Recognition of an acyl carrier protein by a nanobody

The target was an acyl carrier protein from Actinomycetes: MSDNITEALHGILTEDLDLALGHVTRDSRLIDDLGLDSVAFAIGVVAIEERLGVKLSERELFESKTVGDLEDLVRAKAGTPA

The starting binder was a nanobody of 116 residues: QLQLVESGGGLVQAGGSLRLSCTASGSVSYMGWFRQGPGKEREFVAVIKFEKNREYYVDSVKGRFTISRDNAKNTLYLQMNSLKSEDTAVYYCAAKGWKEPGETYWGKGTRVTVSS

Predicted starting complex, target first:
């Protein structure tokens, strides 16, 4: 299975959140490295649901400290739709 | 410092309409509305990104609320139609400036009460 979730999340980070993209990795920190704020978290929740069909709360997104954490959360939820 | 001033809150009957306004004192990259109901955590309502004019809404308000802006007045609006008692909350304007990474600015809030 390809990394469609990884590609979609990177698209969300660039297109919906307007993040500079040079070197986003699984270890990139959403707040400290990428500069996400409370509004960006809200946009992220909506964009993830639209593009991936995965419903997150803002708390769940906030608790994902890194891009990798967020990816893992989205993968886990994609296997168990609410 | 970026300042946000909300207005337009009030008491309205269920099924009614209300329009909230928020004026920013400086340039912003996006603006939005959050709300906090009695005994609840603050939750997202709607946001608009100014660069591409993209709108995002929480599911519970889709089709009922419309976010918009007036660039000339540096003002964000939230048109709220078909109001329900669960929409009762203090509504907060939020914004991010163009040059400050990671910081969200908040208004003081405007109270909306929807009576049944």
């Amino acid at each position: 299975m390809s990394d469609n979730i990884t590609e979609a999340l990177h698209g969300i980070l660039t297109e919906d959140l307007d993040l500079a993209l040079g070197h986003v990795t699984r270890d990139s920190r959403l707040i400290d490295d990428l500069g996400l704020d409370s509004v960006a978290f809200a946009i992220g929740v909506v964009a993830i649901e639209e593009r991936l069909g995965v419903k997150l709360s803002e708390r769940e997104l906030f608790e994902s400290k890194t891009v990798g954490d967020l990816e893992d959360l989205v993968r886990a939820k994609a296997g168990t739709p609410a | 410092q970026l300042q946000l001033v909300e207005s337009g809150g009030g008491l309205v009957q269920a099924g009614g309409s209300l329009r909230l306004s928020c004026t920013a004192s400086g340039s912003v990259s996006y603006m939005g509305w959050f709300r906090q109901g009695p005994g609840k955590e603050r939750e997202f309502v709607a946001v608009i990104k100014f660069e591409k004019n993209r709108e995002y809404y929480v599911d519970s308000v889709k089709g009922r609320f419309t976010i918009s802006r007036d660039n000339a007045k540096n003002t964000l609006y939230l048109q709220m139609n078909s109001l329900k008692s669960e929409d009762t909350a203090v509504y907060y304007c939020a914004a991010k400036g163009w040059k400050e990474p990671g910081e969200t600015y908040w208004g003081k809030g405007t109270r909306v009460t929807v009576s049944s």

Residues are numbered sequentially along each chain, without an antibody scheme. The target site joined a hydrophobic helical face (Val39, Ala42, Ile43, Val46) to the acidic residues Asp16, Asp18 and Asp37. Binder Tyr30, Phe34, Phe44, Val47 and Tyr56 covered the helix, while binder Lys49 and Arg54 formed salt bridges with Asp18 and Asp16, respectively. All structures and outcomes described here are computed predictions, unverified by measurement.

Each step was compared with the incumbent, the best design up to that point. The first combined Y30A, R54S and E103Y and was predicted to be detrimental to binding. It removed a ring that had rested on target Val39 and Ile43, along with the arginine paired with target Asp16. The variant could not be placed reliably, so its new contacts were unknown.

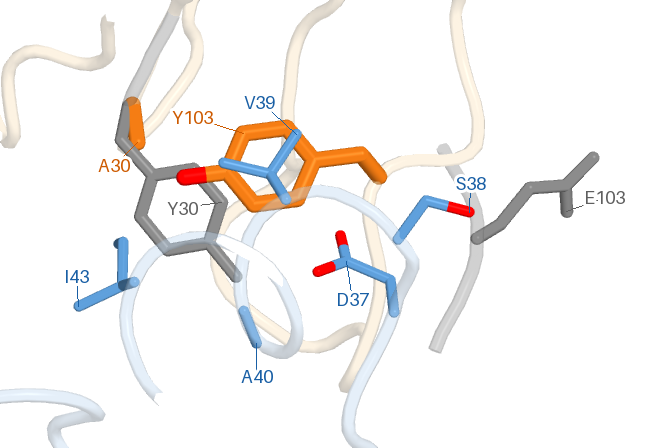
Y30A and E103Y overlaid on the earlier pose near target Asp37, Val39 and Ile43, with old side chains gray, new ones orange and target residues blue. These views use one predicted model apiece and draw its polar contacts as dashes; the text follows the consensus of the predictions, so the two can differ.

For E51Y, R54Y and G102M, the computed verdict was worsened binding, with no dependable pose. Binder Glu51 had lain near the like charge of target Asp18, and binder Gly102 had shared a backbone hydrogen bond with target Gly35. Any relief of repulsion may have been outweighed by losing the binder's Arg54 salt bridge.

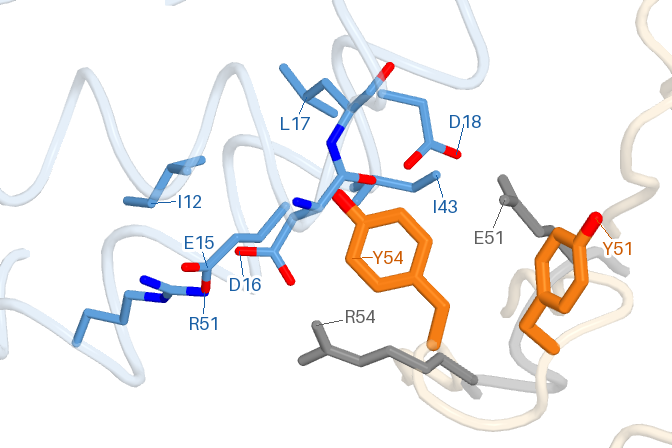
R54Y and E51Y overlaid on the earlier pose near target Asp16 and Asp18.

With Y56R, E103H and T104N, the binder was predicted to bind less tightly. Its Tyr56 had hydrogen-bonded to target Asp16 while covering Ile43 and Val46, and its Thr104 had bonded to target Asp37. Arginine plausibly suited the hydrophobic patch poorly, although the new arrangement was uncertain.

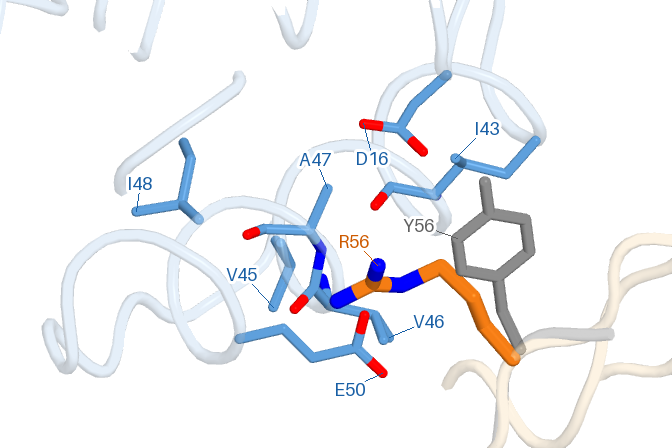
Y56R overlaid on the earlier pose near target Asp16, Ile43 and Val46.

The modelled grip of the V28T, E51R and K96S variant tightened greatly. Binder Arg51 turned the repulsion from target Asp18 into a salt bridge. Where Lys96 had only grazed the target, the smaller serine hydrogen-bonded to target Asp37 and lay against Val39. Binder Tyr30 also gained a hydrogen bond to Asp18, while Thr28 made no lasting contact. The replacements at 51 and 96 probably shared the credit, and all three were carried forward in the new incumbent.

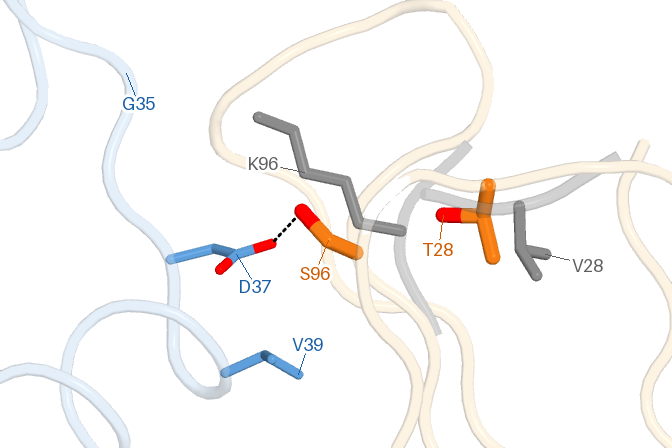
K96S and V28T, with target Gly35, Asp37 and Val39.

Together, Y30H, R51K and Y56F were predicted to be affinity-reducing. Both new rings kept their places on the target helix, but His30 lost the hydrogen bonds to target Leu17 and Asp18, and Phe56 lacked the hydroxyl for target Asp16. Binder Lys51 scarcely reached Asp18. Packing alone apparently could not make up for these polar contacts.

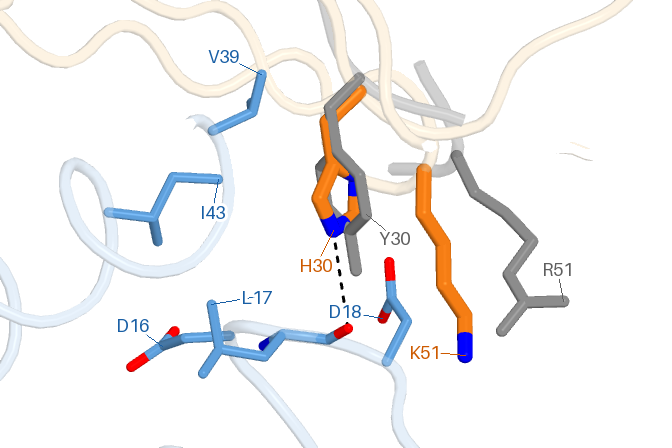
Y30H and R51K, with target Leu17, Asp18, Val39 and Ile43.

The replacements Y30T, Y56W and S96I strongly disfavored binding in the model, and no credible pose emerged. Each original side chain had combined hydrogen bonding with packing, a dual role that was probably sensitive to size and shape.

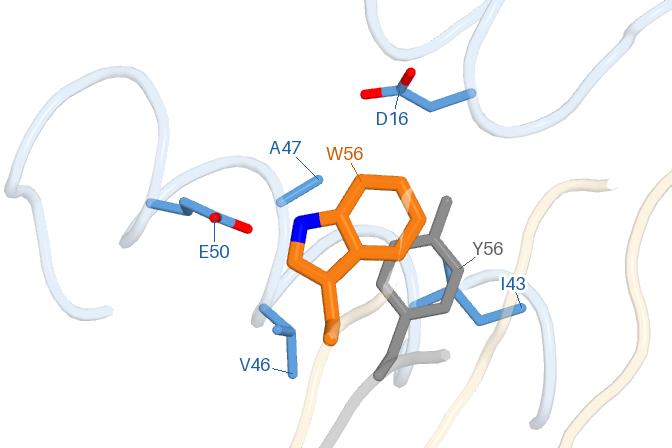
Y56W, with target Asp16, Ile43 and Val46.

As far as predicted binding went, Y56T, G97R and G102Y were highly detrimental. Threonine was probably too short to span target Asp16, Ile43 and Val46 as tyrosine had, and bulky replacements for the glycines may have crowded target Gly35 and Asp37. No trustworthy pose was available to check either idea.

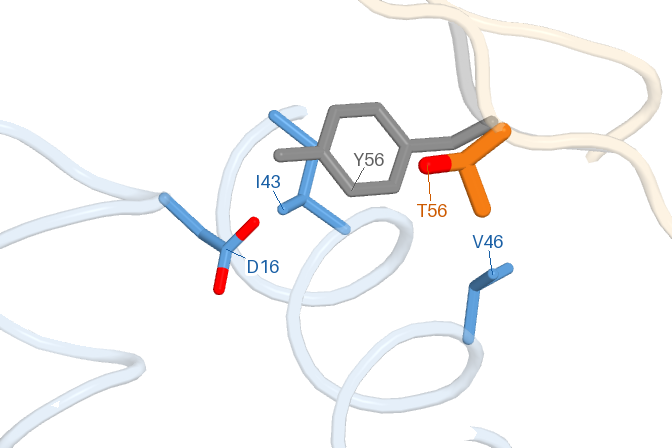
Y56T overlaid on the earlier pose near target Asp16, Ile43 and Val46.

After K49E, G97E and P101I, computed binding worsened. Binder Lys49 had bonded to the backbone of target Glu15 and paired with Asp18, whereas none of the new residues held a steady contact. Binder Lys99 formed a salt bridge to Asp18 instead, but adding carboxylates near so acidic a surface was probably costly.

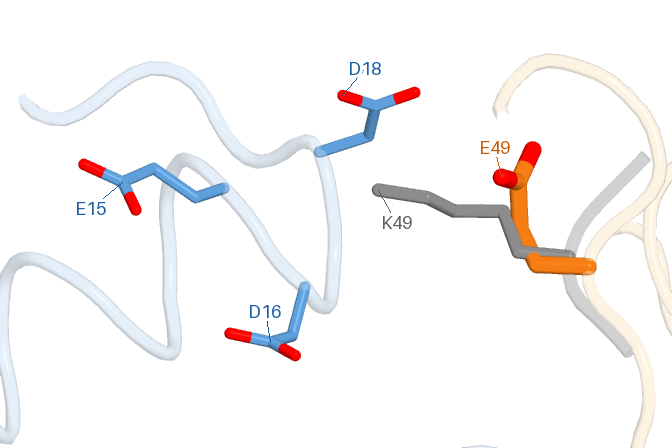
K49E, with target Glu15, Asp16 and Asp18.

With K52D, E100V and G102S, the binder was expected to bind more tightly. Gly102 had offered only its backbone to target Gly35, whereas serine packed against that residue and hydrogen-bonded to the backbone of both Gly35 and Leu36. Binder Trp98 also gained contact with Leu36. Binder Val100 merely brushed the target and Asp52 stayed clear, making serine the likeliest contributor, though it was never tested alone. This variant became the incumbent.

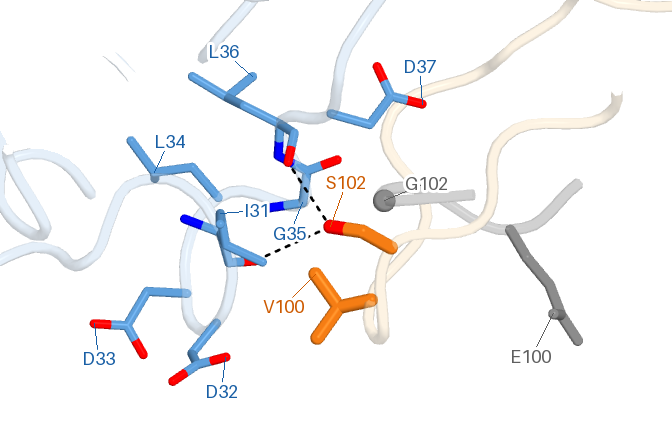
G102S and E100V, with target Asp32 through Asp37.

The predicted grip of the E55T, W98P and E103V variant loosened. Binder Trp98 had bonded to the backbone of target Leu17 and nestled among Leu17, Leu36, Asp37, Val39, Ala40 and Ile43. Proline retained none of this. The other two positions hardly met the target before or after, so the missing indole was the probable cause.

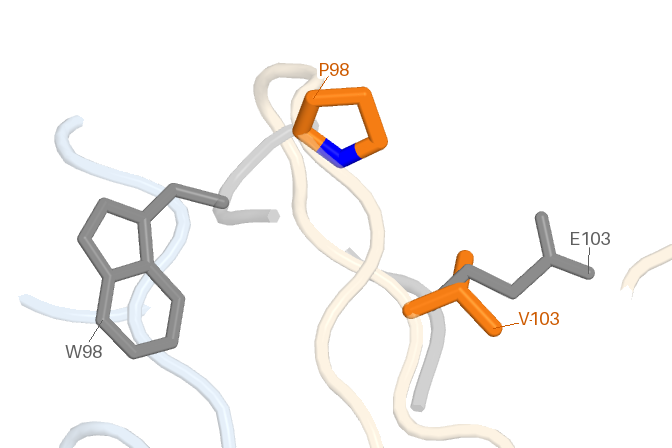
W98P and E103V, with the old binder overlaid on the new pose and no target residue near enough to draw.

The combination Y30A, F50T and E103V was computed to be about affinity-neutral, and the incumbent stayed. Alanine gave up the tyrosine's hydrogen bonds to target Asp16, Leu17 and Asp18 and its packing against Ile43, while the other replacements remained peripheral. Binder Lys49 settled against Asp16 and Ile43, and binder Trp98 traded several contacts for packing on Asp18. These shifts may have compensated, but the contacts did not fully explain the tolerance.

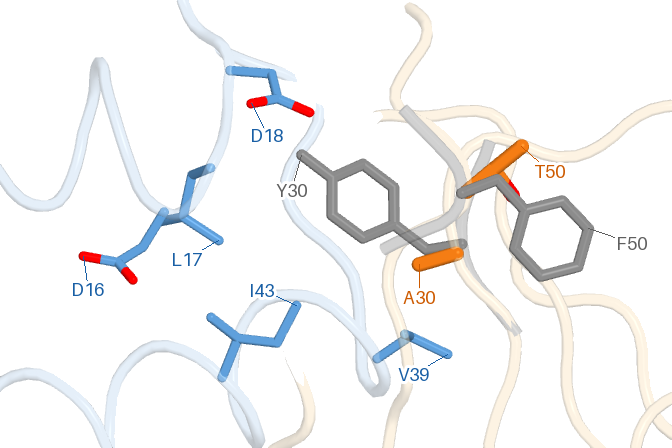
Y30A and F50T, with target Asp16, Leu17, Asp18 and Ile43.

Introducing Y30A, R54K and W98P disfavored binding in the model. Binder Lys54 preserved the salt bridge to target Asp16, Ala30 only skimmed target Val39, and Pro98 again made no stable contact. Since Y30A had been tolerated in the preceding step, suspicion fell mainly on the loss of tryptophan.

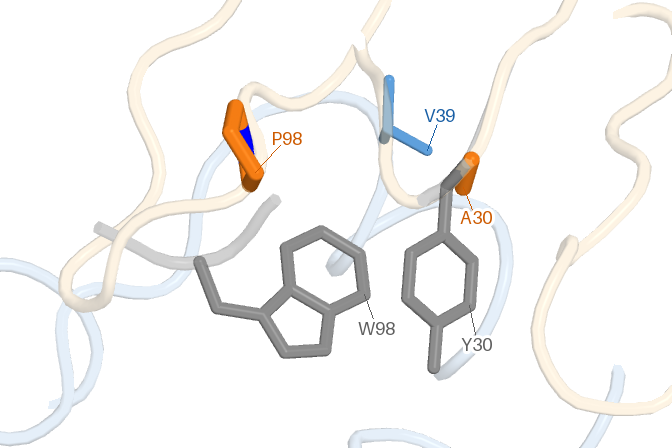
W98P and Y30A near target Val39, with the old binder overlaid on the new pose.

For predicted binding, Y30S, R51E and W98P were detrimental. Binder Glu51 put a like charge back beside target Asp18 in place of a salt bridge, Ser30 failed to reproduce the tyrosine's hydrogen bonds, and Pro98 abandoned the tryptophan's packing. Their separate costs could not be distinguished.

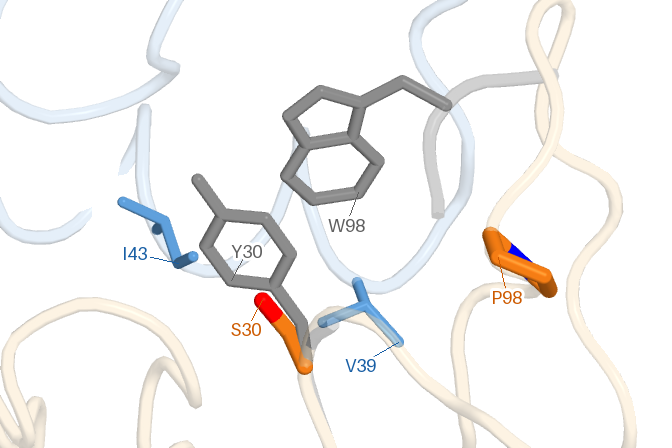
W98P and Y30S near target Val39 and Ile43, with the old binder overlaid on the new pose.

The computed verdict on R54Y, S96E and W98L was much worse binding, without a reliable pose. The step removed the charge paired with target Asp16, put an acid where serine had bonded to target Asp37, and shrank the side chain lodged between target Leu17 and the helix. Any of these could have contributed.

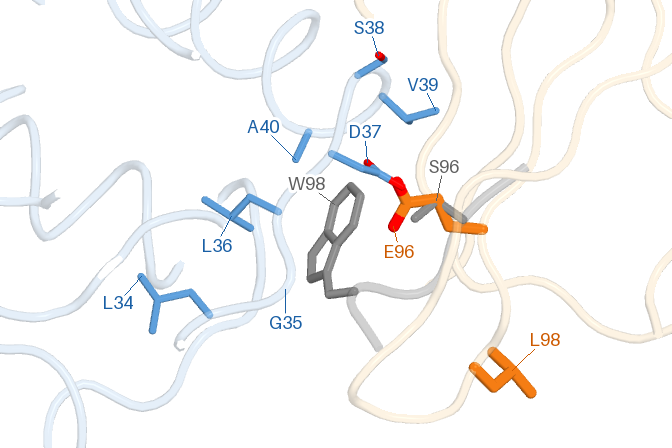
W98L and S96E overlaid on the earlier pose near target Leu36, Asp37 and Val39.

With S96R, K99N and V100G, the binder was modelled as binding less tightly. Its Arg96 gained a salt bridge to target Asp37 and a hydrogen bond to the Gly35 backbone, while positions 99 and 100 lost only glancing contacts. However, binder Trp98 parted from target Leu17, and binder Tyr30 lost its bond to target Asp18. The long arginine may have won its contacts by displacing its neighbours.

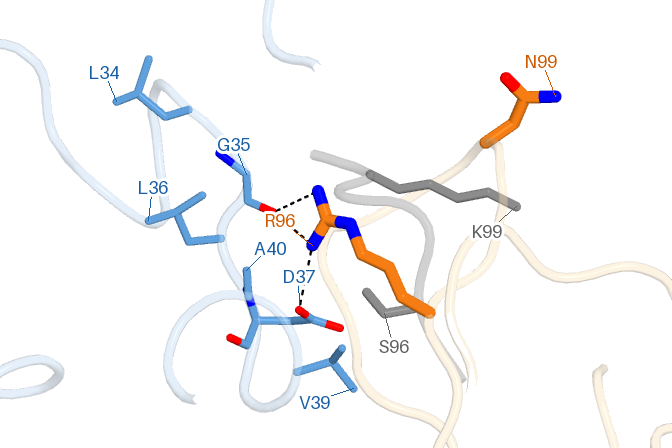
S96R and K99N, with target Gly35, Asp37 and Val39.

The predicted grip of the K49H, R51K and T104V variant loosened greatly. Binder Lys51 kept a salt bridge to target Asp18. His49, however, offered only packing where lysine had paired with Asp18 and bonded to the backbone of target Glu15 and Asp16. Likewise, binder Val104 touched target Asp37 without threonine's hydrogen bond. The salt bridge from binder Glu41 to target Arg59 also vanished, suggesting a wider loss of polar anchoring.

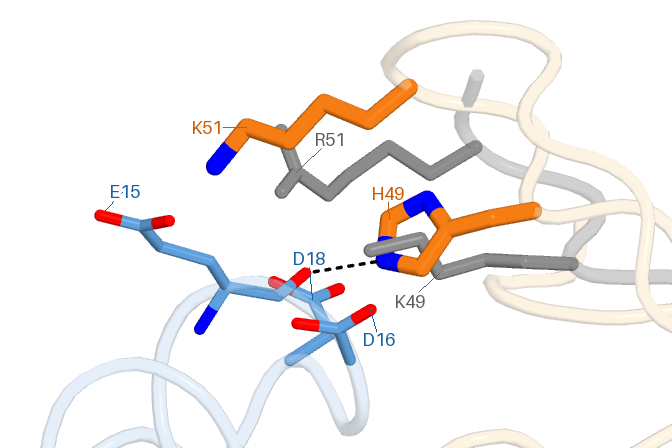
K49H and R51K, with target Glu15, Asp16 and Asp18.

The best design overall came from the ninth step and carried V28T, E51R, K52D, K96S, E100V and G102S. It was predicted to bind far better than the starting nanobody, with moderate confidence in the modelled interface.

Its sequence was: QLQLVESGGGLVQAGGSLRLSCTASGSTSYMGWFRQGPGKEREFVAVIKFRDNREYYVDSVKGRFTISRDNAKNTLYLQMNSLKSEDTAVYYCAASGWKVPSETYWGKGTRVTVSS

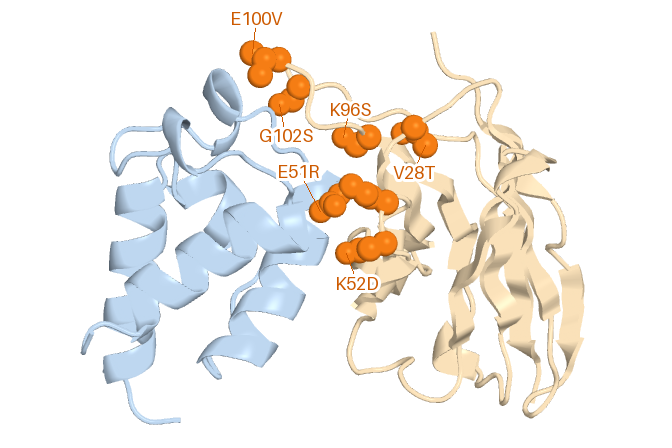
The final complex, with the target pale blue, the binder pale orange and side chains that differ from the start as orange spheres.

Against this target, the predictions favored a hydrophobic centre bordered by positive charges and hydroxyl groups. In the binder, the large ring of Trp98 covered the centre together with Tyr56, whose hydroxyl also reached target Asp16. Binder Phe34, Phe44 and Val47 added packing but were never varied. At the border, the preferred design set Lys49 and Arg51 against target Asp18, Arg54 against target Asp16, and the small hydroxyl-bearing Ser96, Ser102 and Thr104 along the target loop from Gly35 to Asp37. Binder Tyr30, despite its many contacts, was dispensable in one combination.

Because replacements always came in groups, preferences at single positions remained inferences. Within that limit, the predictions argued against acids at binder positions 49, 51 and 96, bulk at 96, loss of the tryptophan at 98 or the tyrosine at 56, and trading the hydrogen bonds at 49 and 104 for packing alone.